# A minibinder against a PTS EIIB domain

A phenylalanine stands where a short loop turns into a helix on the target, a PTS EIIB type-3 domain-containing protein from Bacillota. Beside it lie a serine and backbone groups available for hydrogen bonding, and the site continues across a leucine-rich patch. A 64-residue minibinder covers this surface with its first two helices and the loop between them. All structures and effects on binding described here are computed, not measured, and may be mistaken.

Target sequence: MKITLLSKPGFSGNMLVRKIEEVAKSQLMDIEVFLNEHLQEADVVLLTPQRSEDLKEIKKVVKVPVAVISLKDYGLLDGSSIIKYAKQLIQK

Starting binder, the initial lead: GMSADELFLAFVDAADDNGLLPKLNLKEIYLAFQNGEVDLIRKFVKENPDKFSDEFIESLEKFQ

Here is the predicted structure of the unmutated complex.
Amino acid sequence: MKITLLSKPGFSGNMLVRKIEEVAKSQLMDIEVFLNEHLQEADVVLLTPQRSEDLKEIKKVVKVPVAVISLKDYGLLDGSSIIKYAKQLIQK
Amino acid sequence: GMSADELFLAFVDAADDNGLLPKLNLKEIYLAFQNGEVDLIRKFVKENPDKFSDEFIESLEKFQ
Repeated sequence: MKITLLSKPGFSGNMLVRKIEEVAKSQLMDIEVFLNEHLQEADVVLLTPQRSEDLKEIKKVVKVPVAVISLKDYGLLDGSSIIKYAKQLIQK
Repeated sequence: GMSADELFLAFVDAADDNGLLPKLNLKEIYLAFQNGEVDLIRKFVKENPDKFSDEFIESLEKFQ
């Protein structure tokens, strides 16, 4: 599964990518995470809460599911919940 | 006033824009705003006044 995470420039996007990758590795999941890149190669596109206003624009340029990560999952850096959310979005 | 969620995002954005976020615990900051226990955050902002907007500083002072 290829996830593109769209975040504002800075360190917080990298922190979130690292948490998702840690969970994927520990659970032996075939997950690749891209930060602000590879939009056309992704299976799912996730926006951080700061990018929520871009949701409609991003939906226009990709054919895969696009959604905003909840503030709770973002603030807690909850990689497991984010992966579960990504899988749910793809499973339809 | 700004909500806990709005203050949290504004704080994170300001801290991240100024290269301060690696020095901070994002989870503790999130929980502090959710619990209304922001004394350490107020102290950090007072120590870094040039990094935050006057609007944010004022909203943080009034937050509870």

## Helix 1 and the target's loop-to-helix junction

The change D16W gives a far poorer predicted binder than the starting design. D16, on the binder's helix 1, rests against target G10 and F11 and hydrogen bonds to the backbone of F11 and S12, as well as to the S12 side chain. With tryptophan, the binder cannot be placed reliably. A small carboxylate suits the free amide groups at the start of a helix, and a bulky indole probably can neither fit there nor replace those bonds.

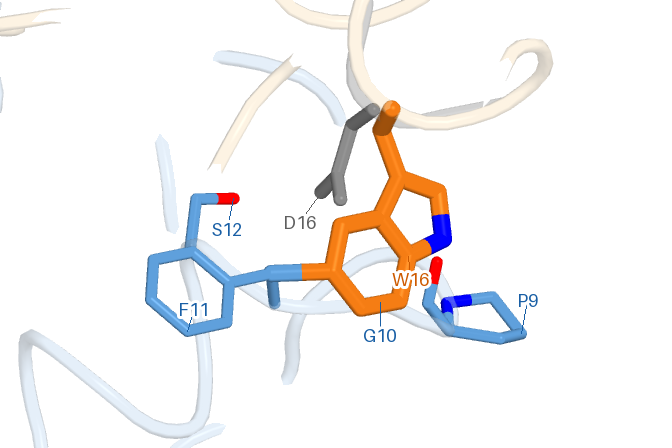
D16W beside target P9, G10, F11 and S12, with the old side chain in gray, the new one in orange and target residues in blue. The close-ups each come from a single predicted structure, whose polar contacts are dashed; the description keeps to bonds found in a majority of the models.

D13L+Y30Q scores far below the current lead. Binder D13 forms a salt bridge with target K8 and a hydrogen bond with Q50, while binder Y30, on helix 2, covers target L71, K72, G75 and L76. The variant has no dependable bound structure. Leucine cannot make the polar links and glutamine lacks the broad ring, so either loss could be responsible.

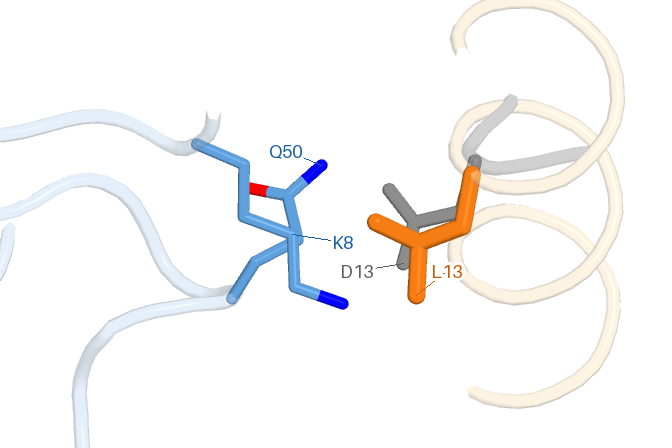
D13L near target K8 and Q50, with the variant superimposed on the earlier design's pose.

## Helix 2 and the nonpolar patch

With L26P+L31E, the design is a poorer predicted binder. On helix 2, L26 contacts target M15 and L77, whereas proline keeps only M15. Binder L31 lies against target L76, which glutamate merely grazes. A new contact between binder L21 and target F11 does not compensate. Thinner nonpolar coverage is a likely cause, and proline may also strain the helix.

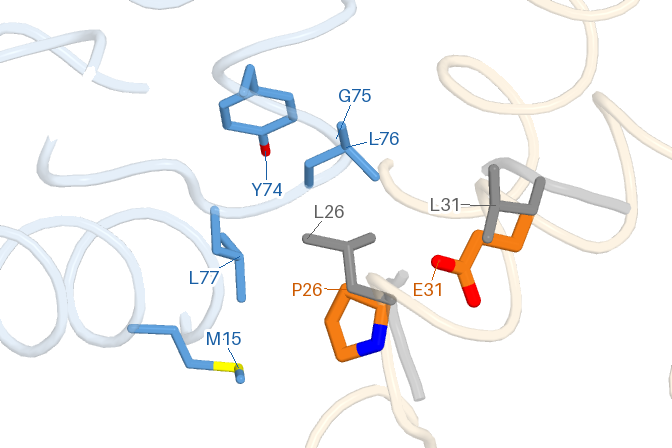
L26P+L31E with target M15, Y74, G75, L76 and L77.

The pair D16I+L26Y falls far below the current lead. The hydrogen bonds of binder D16 and the packing of binder L26 against target M15 and L77 give way to an uncertain arrangement. Isoleucine's inability to accept side-chain hydrogen bonds could be enough to explain this, so little can be concluded about the tyrosine.

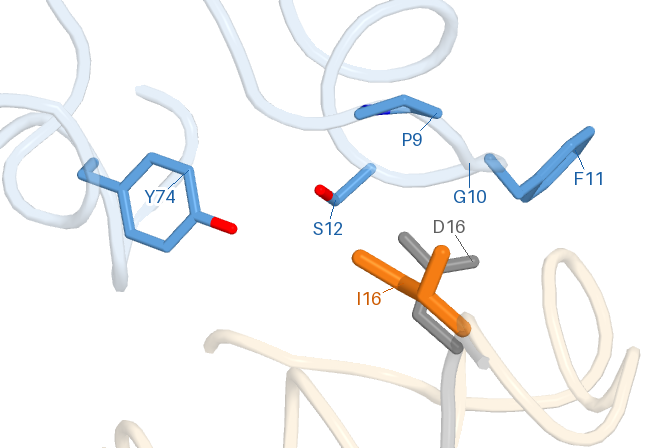
D16I overlaid on the earlier design's pose, with target P9, G10, F11, S12 and Y74.

K43E scores about level with the current lead and is not kept. Neither lysine nor glutamate at this helix 3 position holds a lasting contact with the target, which probably explains why reversing the charge matters so little.

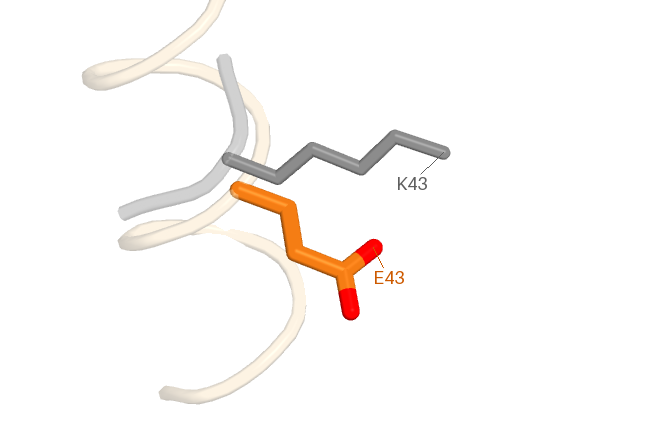
K43E, with no target residue near enough to be drawn.

Combining L26D+L31V yields a much poorer predicted binder. The leucines had covered target M15, L77 and L76, and without them no convincing complex emerges. Aspartate would bring a charge against nonpolar side chains, and valine has less reach than leucine. Both are plausible costs, though their shares are unknown.

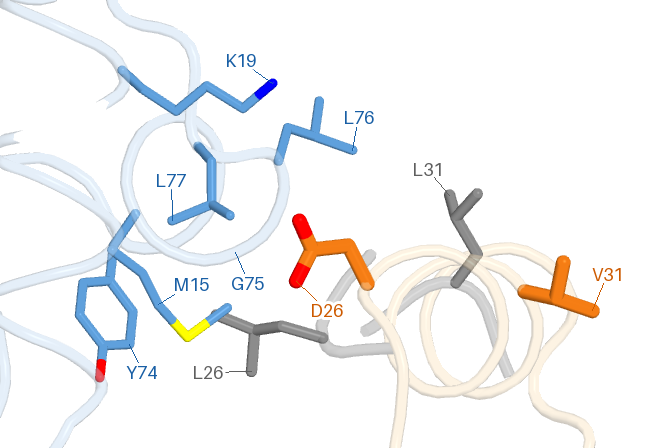
L26D+L31V placed on the earlier design's pose, facing target M15, K19 and Y74 through L77.

## Helix 1 and the connecting loop

F8W+D16P scores far below the current lead. Binder F8 normally sits against target L71, Y74 and G75, but this variant settles into no reliable position. Proline removes the carboxylate that binder D16 offers to target F11 and S12, and may distort helix 1. That could mask any effect of the larger ring at position 8.

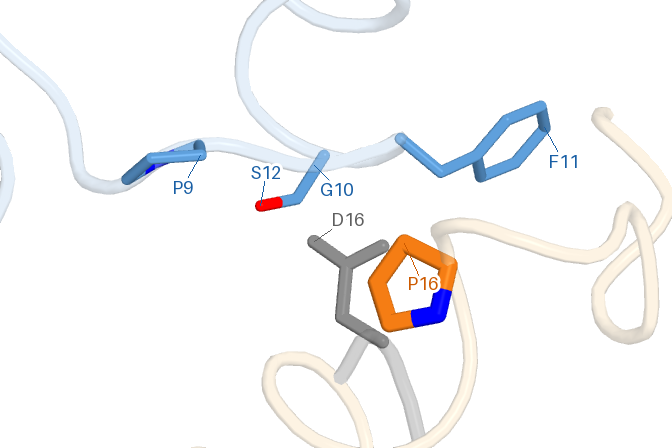
D16P beside target P9, G10, F11 and S12.

The variant F8V+L21Q is a far poorer predicted binder. Valine loses the hold that binder F8 has on target L71, Y74 and G75. In the binder's loop, L21 contacts target S12 and M15, whereas glutamine only brushes F11. Binder V12 and A15 now meet target F11, and binder D13 leans on target Q50. The interface seems to shift when these nonpolar supports are reduced together.

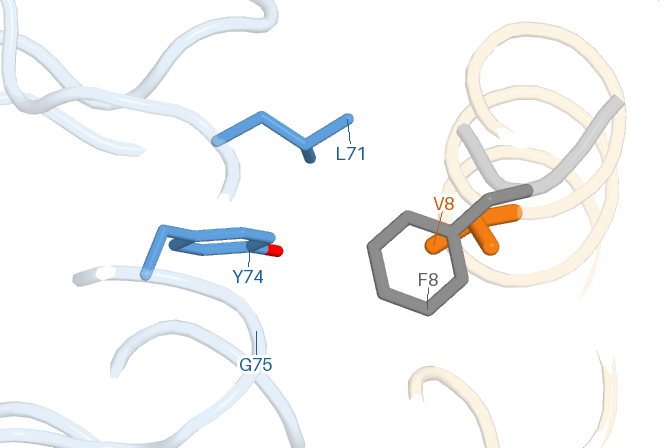
F8V opposite target L71, Y74 and G75.

D16N+L21F comes in below the current lead. Asparagine stays against target G10 and hydrogen bonds to the backbone of P9, F11 and S12, but loses the bond to the S12 side chain and the packing against F11. The new phenylalanine meets target F11 and M15 in place of S12 and M15, while binder P22 loses target F11. Asparagine appears to be a partial substitute for aspartate, although the loop change may also contribute to the decline.

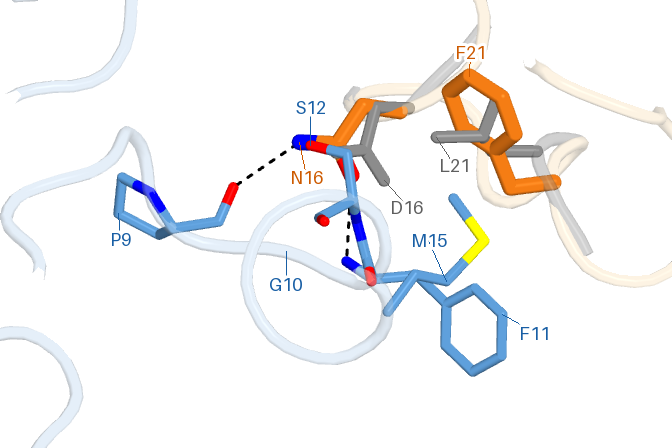
D16N+L21F with target P9, G10, F11, S12 and M15.

On its own, D16L makes a far poorer predicted binder. The hydrogen-bonded fit at target F11 and S12 is replaced by no trustworthy binding mode. Leucine is much closer to aspartate in size than tryptophan is, which suggests that the position needs polar chemistry and that modest size is not enough.

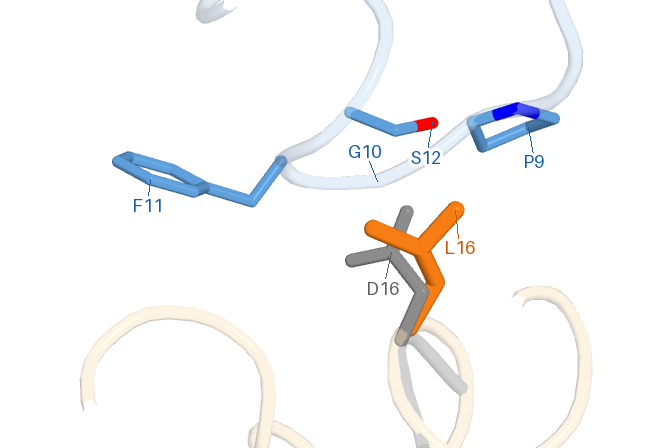
D16L superimposed on the earlier design's pose, next to target P9, G10, F11 and S12.

## The rim and the centre of the interface

Q34M scores above the starting design and becomes the current lead. Glutamine at this helix 2 position has no persistent partner on the target, while methionine lightly touches target L71. Binder D13 also adds packing against target Q50. A flexible nonpolar side chain may extend the cover around that leucine, but so faint a contact explains the gain only in part.

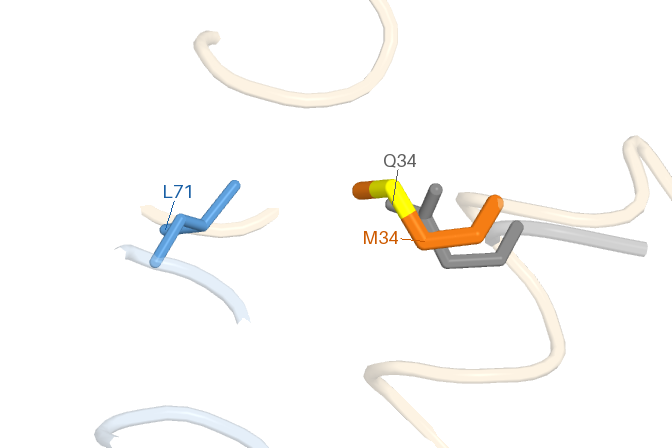
Q34M beside target L71.

Added to this lead, N48H+D54K leaves predicted binding about the same and is not carried forward. Binder position 48 lies in a loop and position 54 on helix 4, and neither engages the target consistently before or after the change.

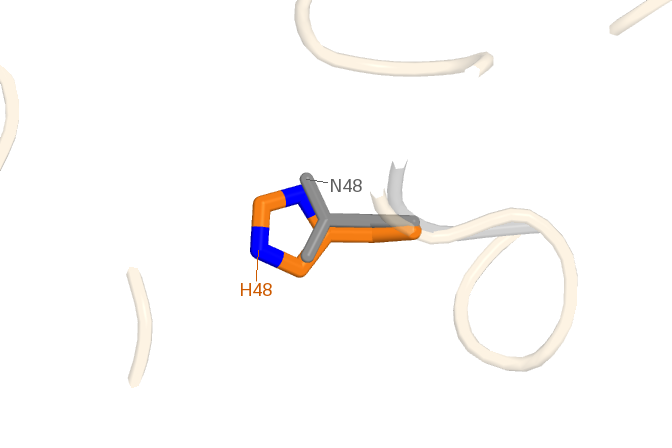
N48H, with no target residue within drawing distance.

V12H+K27F is a much poorer predicted binder than the current lead. Binder V12 just reaches target Q50 and Y74 from helix 1, and binder K27 lies along target L76. After the changes, the placement of the binder is uncertain. Histidine may crowd a space suited to valine, or a rigid ring may fit less well than lysine's flexible chain, and the pair does not distinguish these possibilities.

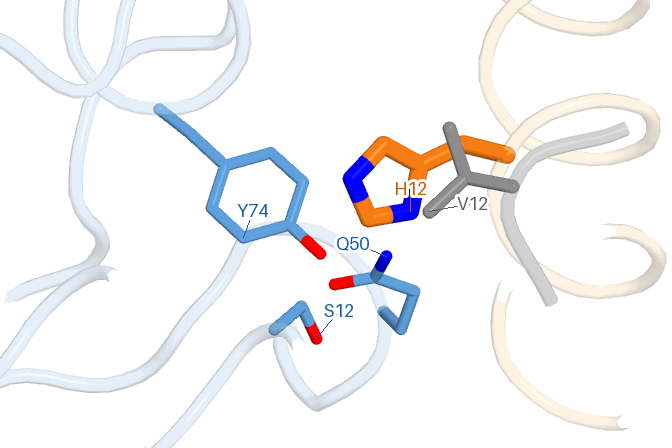
V12H among target S12, Q50 and Y74.

With F8V+D16F, the design scores far below the current lead. It gives up both the ring that meets target L71, Y74 and G75 and the carboxylate that bonds to target F11 and S12, and no well-defined complex remains. The result agrees with the other nonpolar replacements of binder D16, though valine may add its own cost.

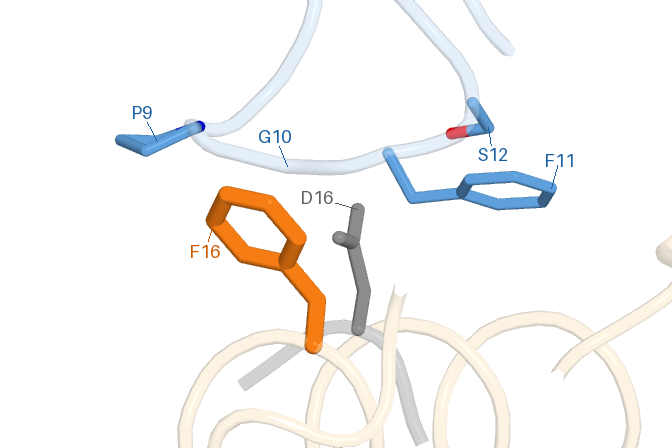
D16F beside target P9, G10, F11 and S12.

S59D is neither a better nor a poorer predicted binder to any clear degree, so the lead keeps serine. Both side chains at this helix 4 position lack a stable target contact, and the added charge presumably has nothing there to act on.

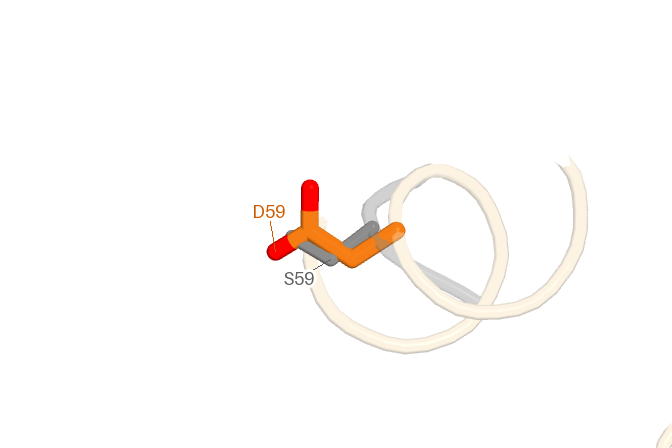
S59D, with no target residue close enough to appear.

The change G1S scores roughly the same as the current lead and is not retained. The binder's first residue has no regular contact with the target in either form. Binder L26 loses its contact with target M15 in this model, at no evident cost.

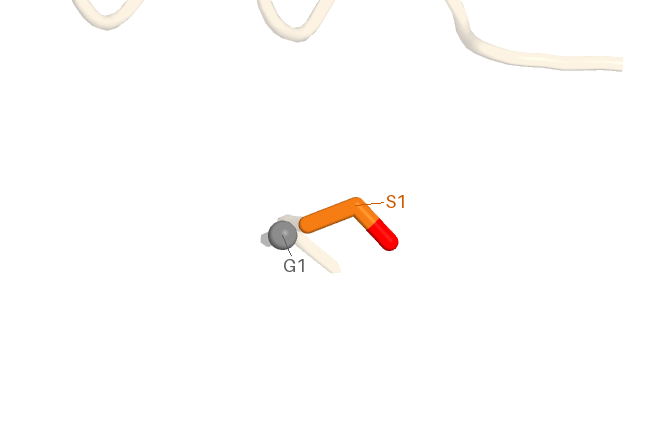
G1S, shown without target residues because none is close enough.

## The surface from target F11 to Y74

F8M gives a poorer predicted binder. Where phenylalanine spans target L71, Y74 and G75, methionine reaches only L71. Binder L26 also trades target M15 for G75, and binder L31 loses target L76. Since this change comes alone, it suggests that the ring's breadth and rigidity matter beyond its nonpolar character.

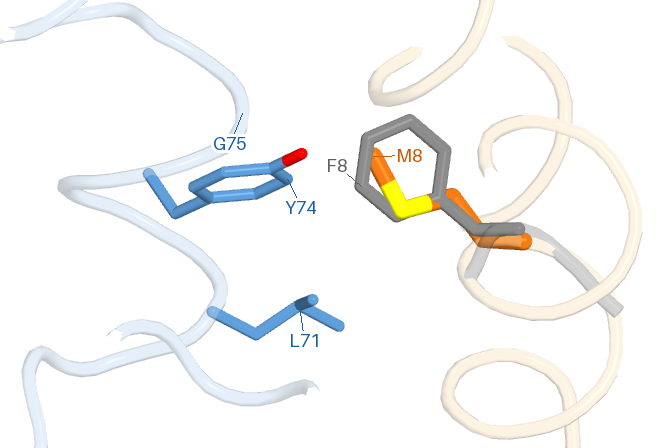
F8M opposite target L71, Y74 and G75.

L26F+E28G is a better predicted binder, and both changes join Q34M in the current lead. Phenylalanine retains leucine's contacts with target M15 and L77 and extends to Y74 and G75. Binder position 28 has no sustained target contact as either residue. Elsewhere, binder L21 moves from target M15 to F11, and binder K27 comes near target K19, a potentially repulsive pairing of positive charges. Fuller packing by the ring is the likeliest source of the gain, but it is not tested apart from E28G.

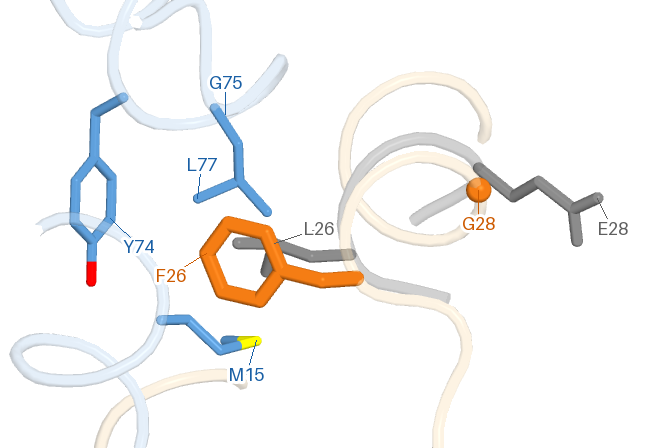
L26F+E28G with target M15, Y74, G75 and L77.

L21W+P22L scores about even with the current lead and is not adopted. Tryptophan contacts target F11 and M15 where leucine met F11 and S12, while binder position 22 lets go of target F11. Binder D16 and F26 gain packing against target S12. Packing is lost between binder D13 and target Q50, binder D16 and target F11, and binder Y30 and target K72. These gains and losses seem to cancel.

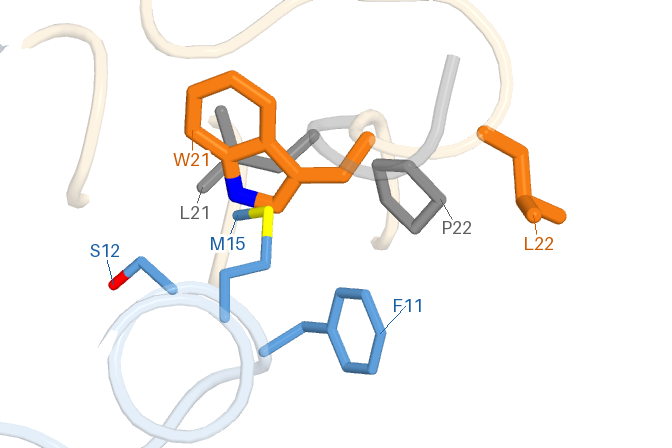
L21W+P22L beside target F11, S12 and M15.

## The interface as a whole

The best design overall carries L26F+E28G+Q34M. It is a far better predicted binder than the starting design, and its interface is modelled with confidence.

Final sequence: GMSADELFLAFVDAADDNGLLPKLNFKGIYLAFMNGEVDLIRKFVKENPDKFSDEFIESLEKFQ

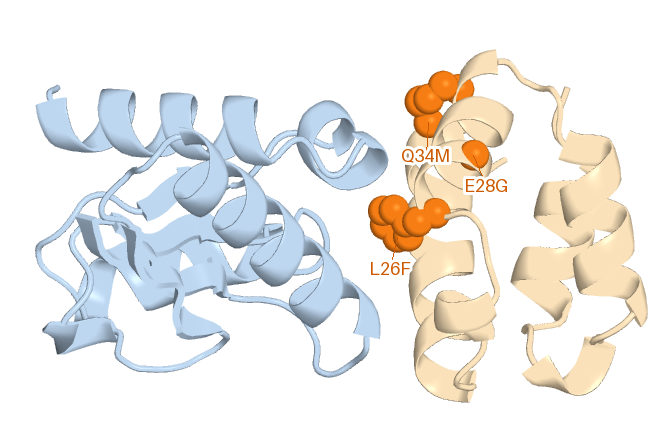
The whole final complex, with the target in pale blue, the binder in pale orange and the side chains changed by L26F+E28G+Q34M as orange spheres.

The predictions favor a binder that pairs a polar anchor with broad nonpolar coverage. The clearest preference is for aspartate at binder position 16, accepting hydrogen bonds where the target's helix begins at F11 and S12. Binder D13 supplies a further acidic contact with target K8 and Q50, although its contribution is not isolated.

Around that anchor, the models favor phenylalanine at binder position 8 and large nonpolar or aromatic side chains on helix 2. There F26, Y30 and L31 cover target M15 and the patch from L71 to L77, with the evidence for each coming from paired changes. Methionine is preferred to glutamine at binder position 34 on the rim. Binder D5 and L9 also rest against target L71 but are untested, and the loop at binder positions 21 and 22 accepts more than one nonpolar arrangement near target F11.

The predictions argue against nonpolar residues at position 16 and against giving up the ring at position 8. Less directly, they discourage proline or aspartate at 26, shorter or charged residues at 31, glutamine at 21 or 30, and rings introduced together at 12 and 27. The changes tried at positions 1, 43, 48, 54 and 59, outside the contact surface, make little difference to predicted binding.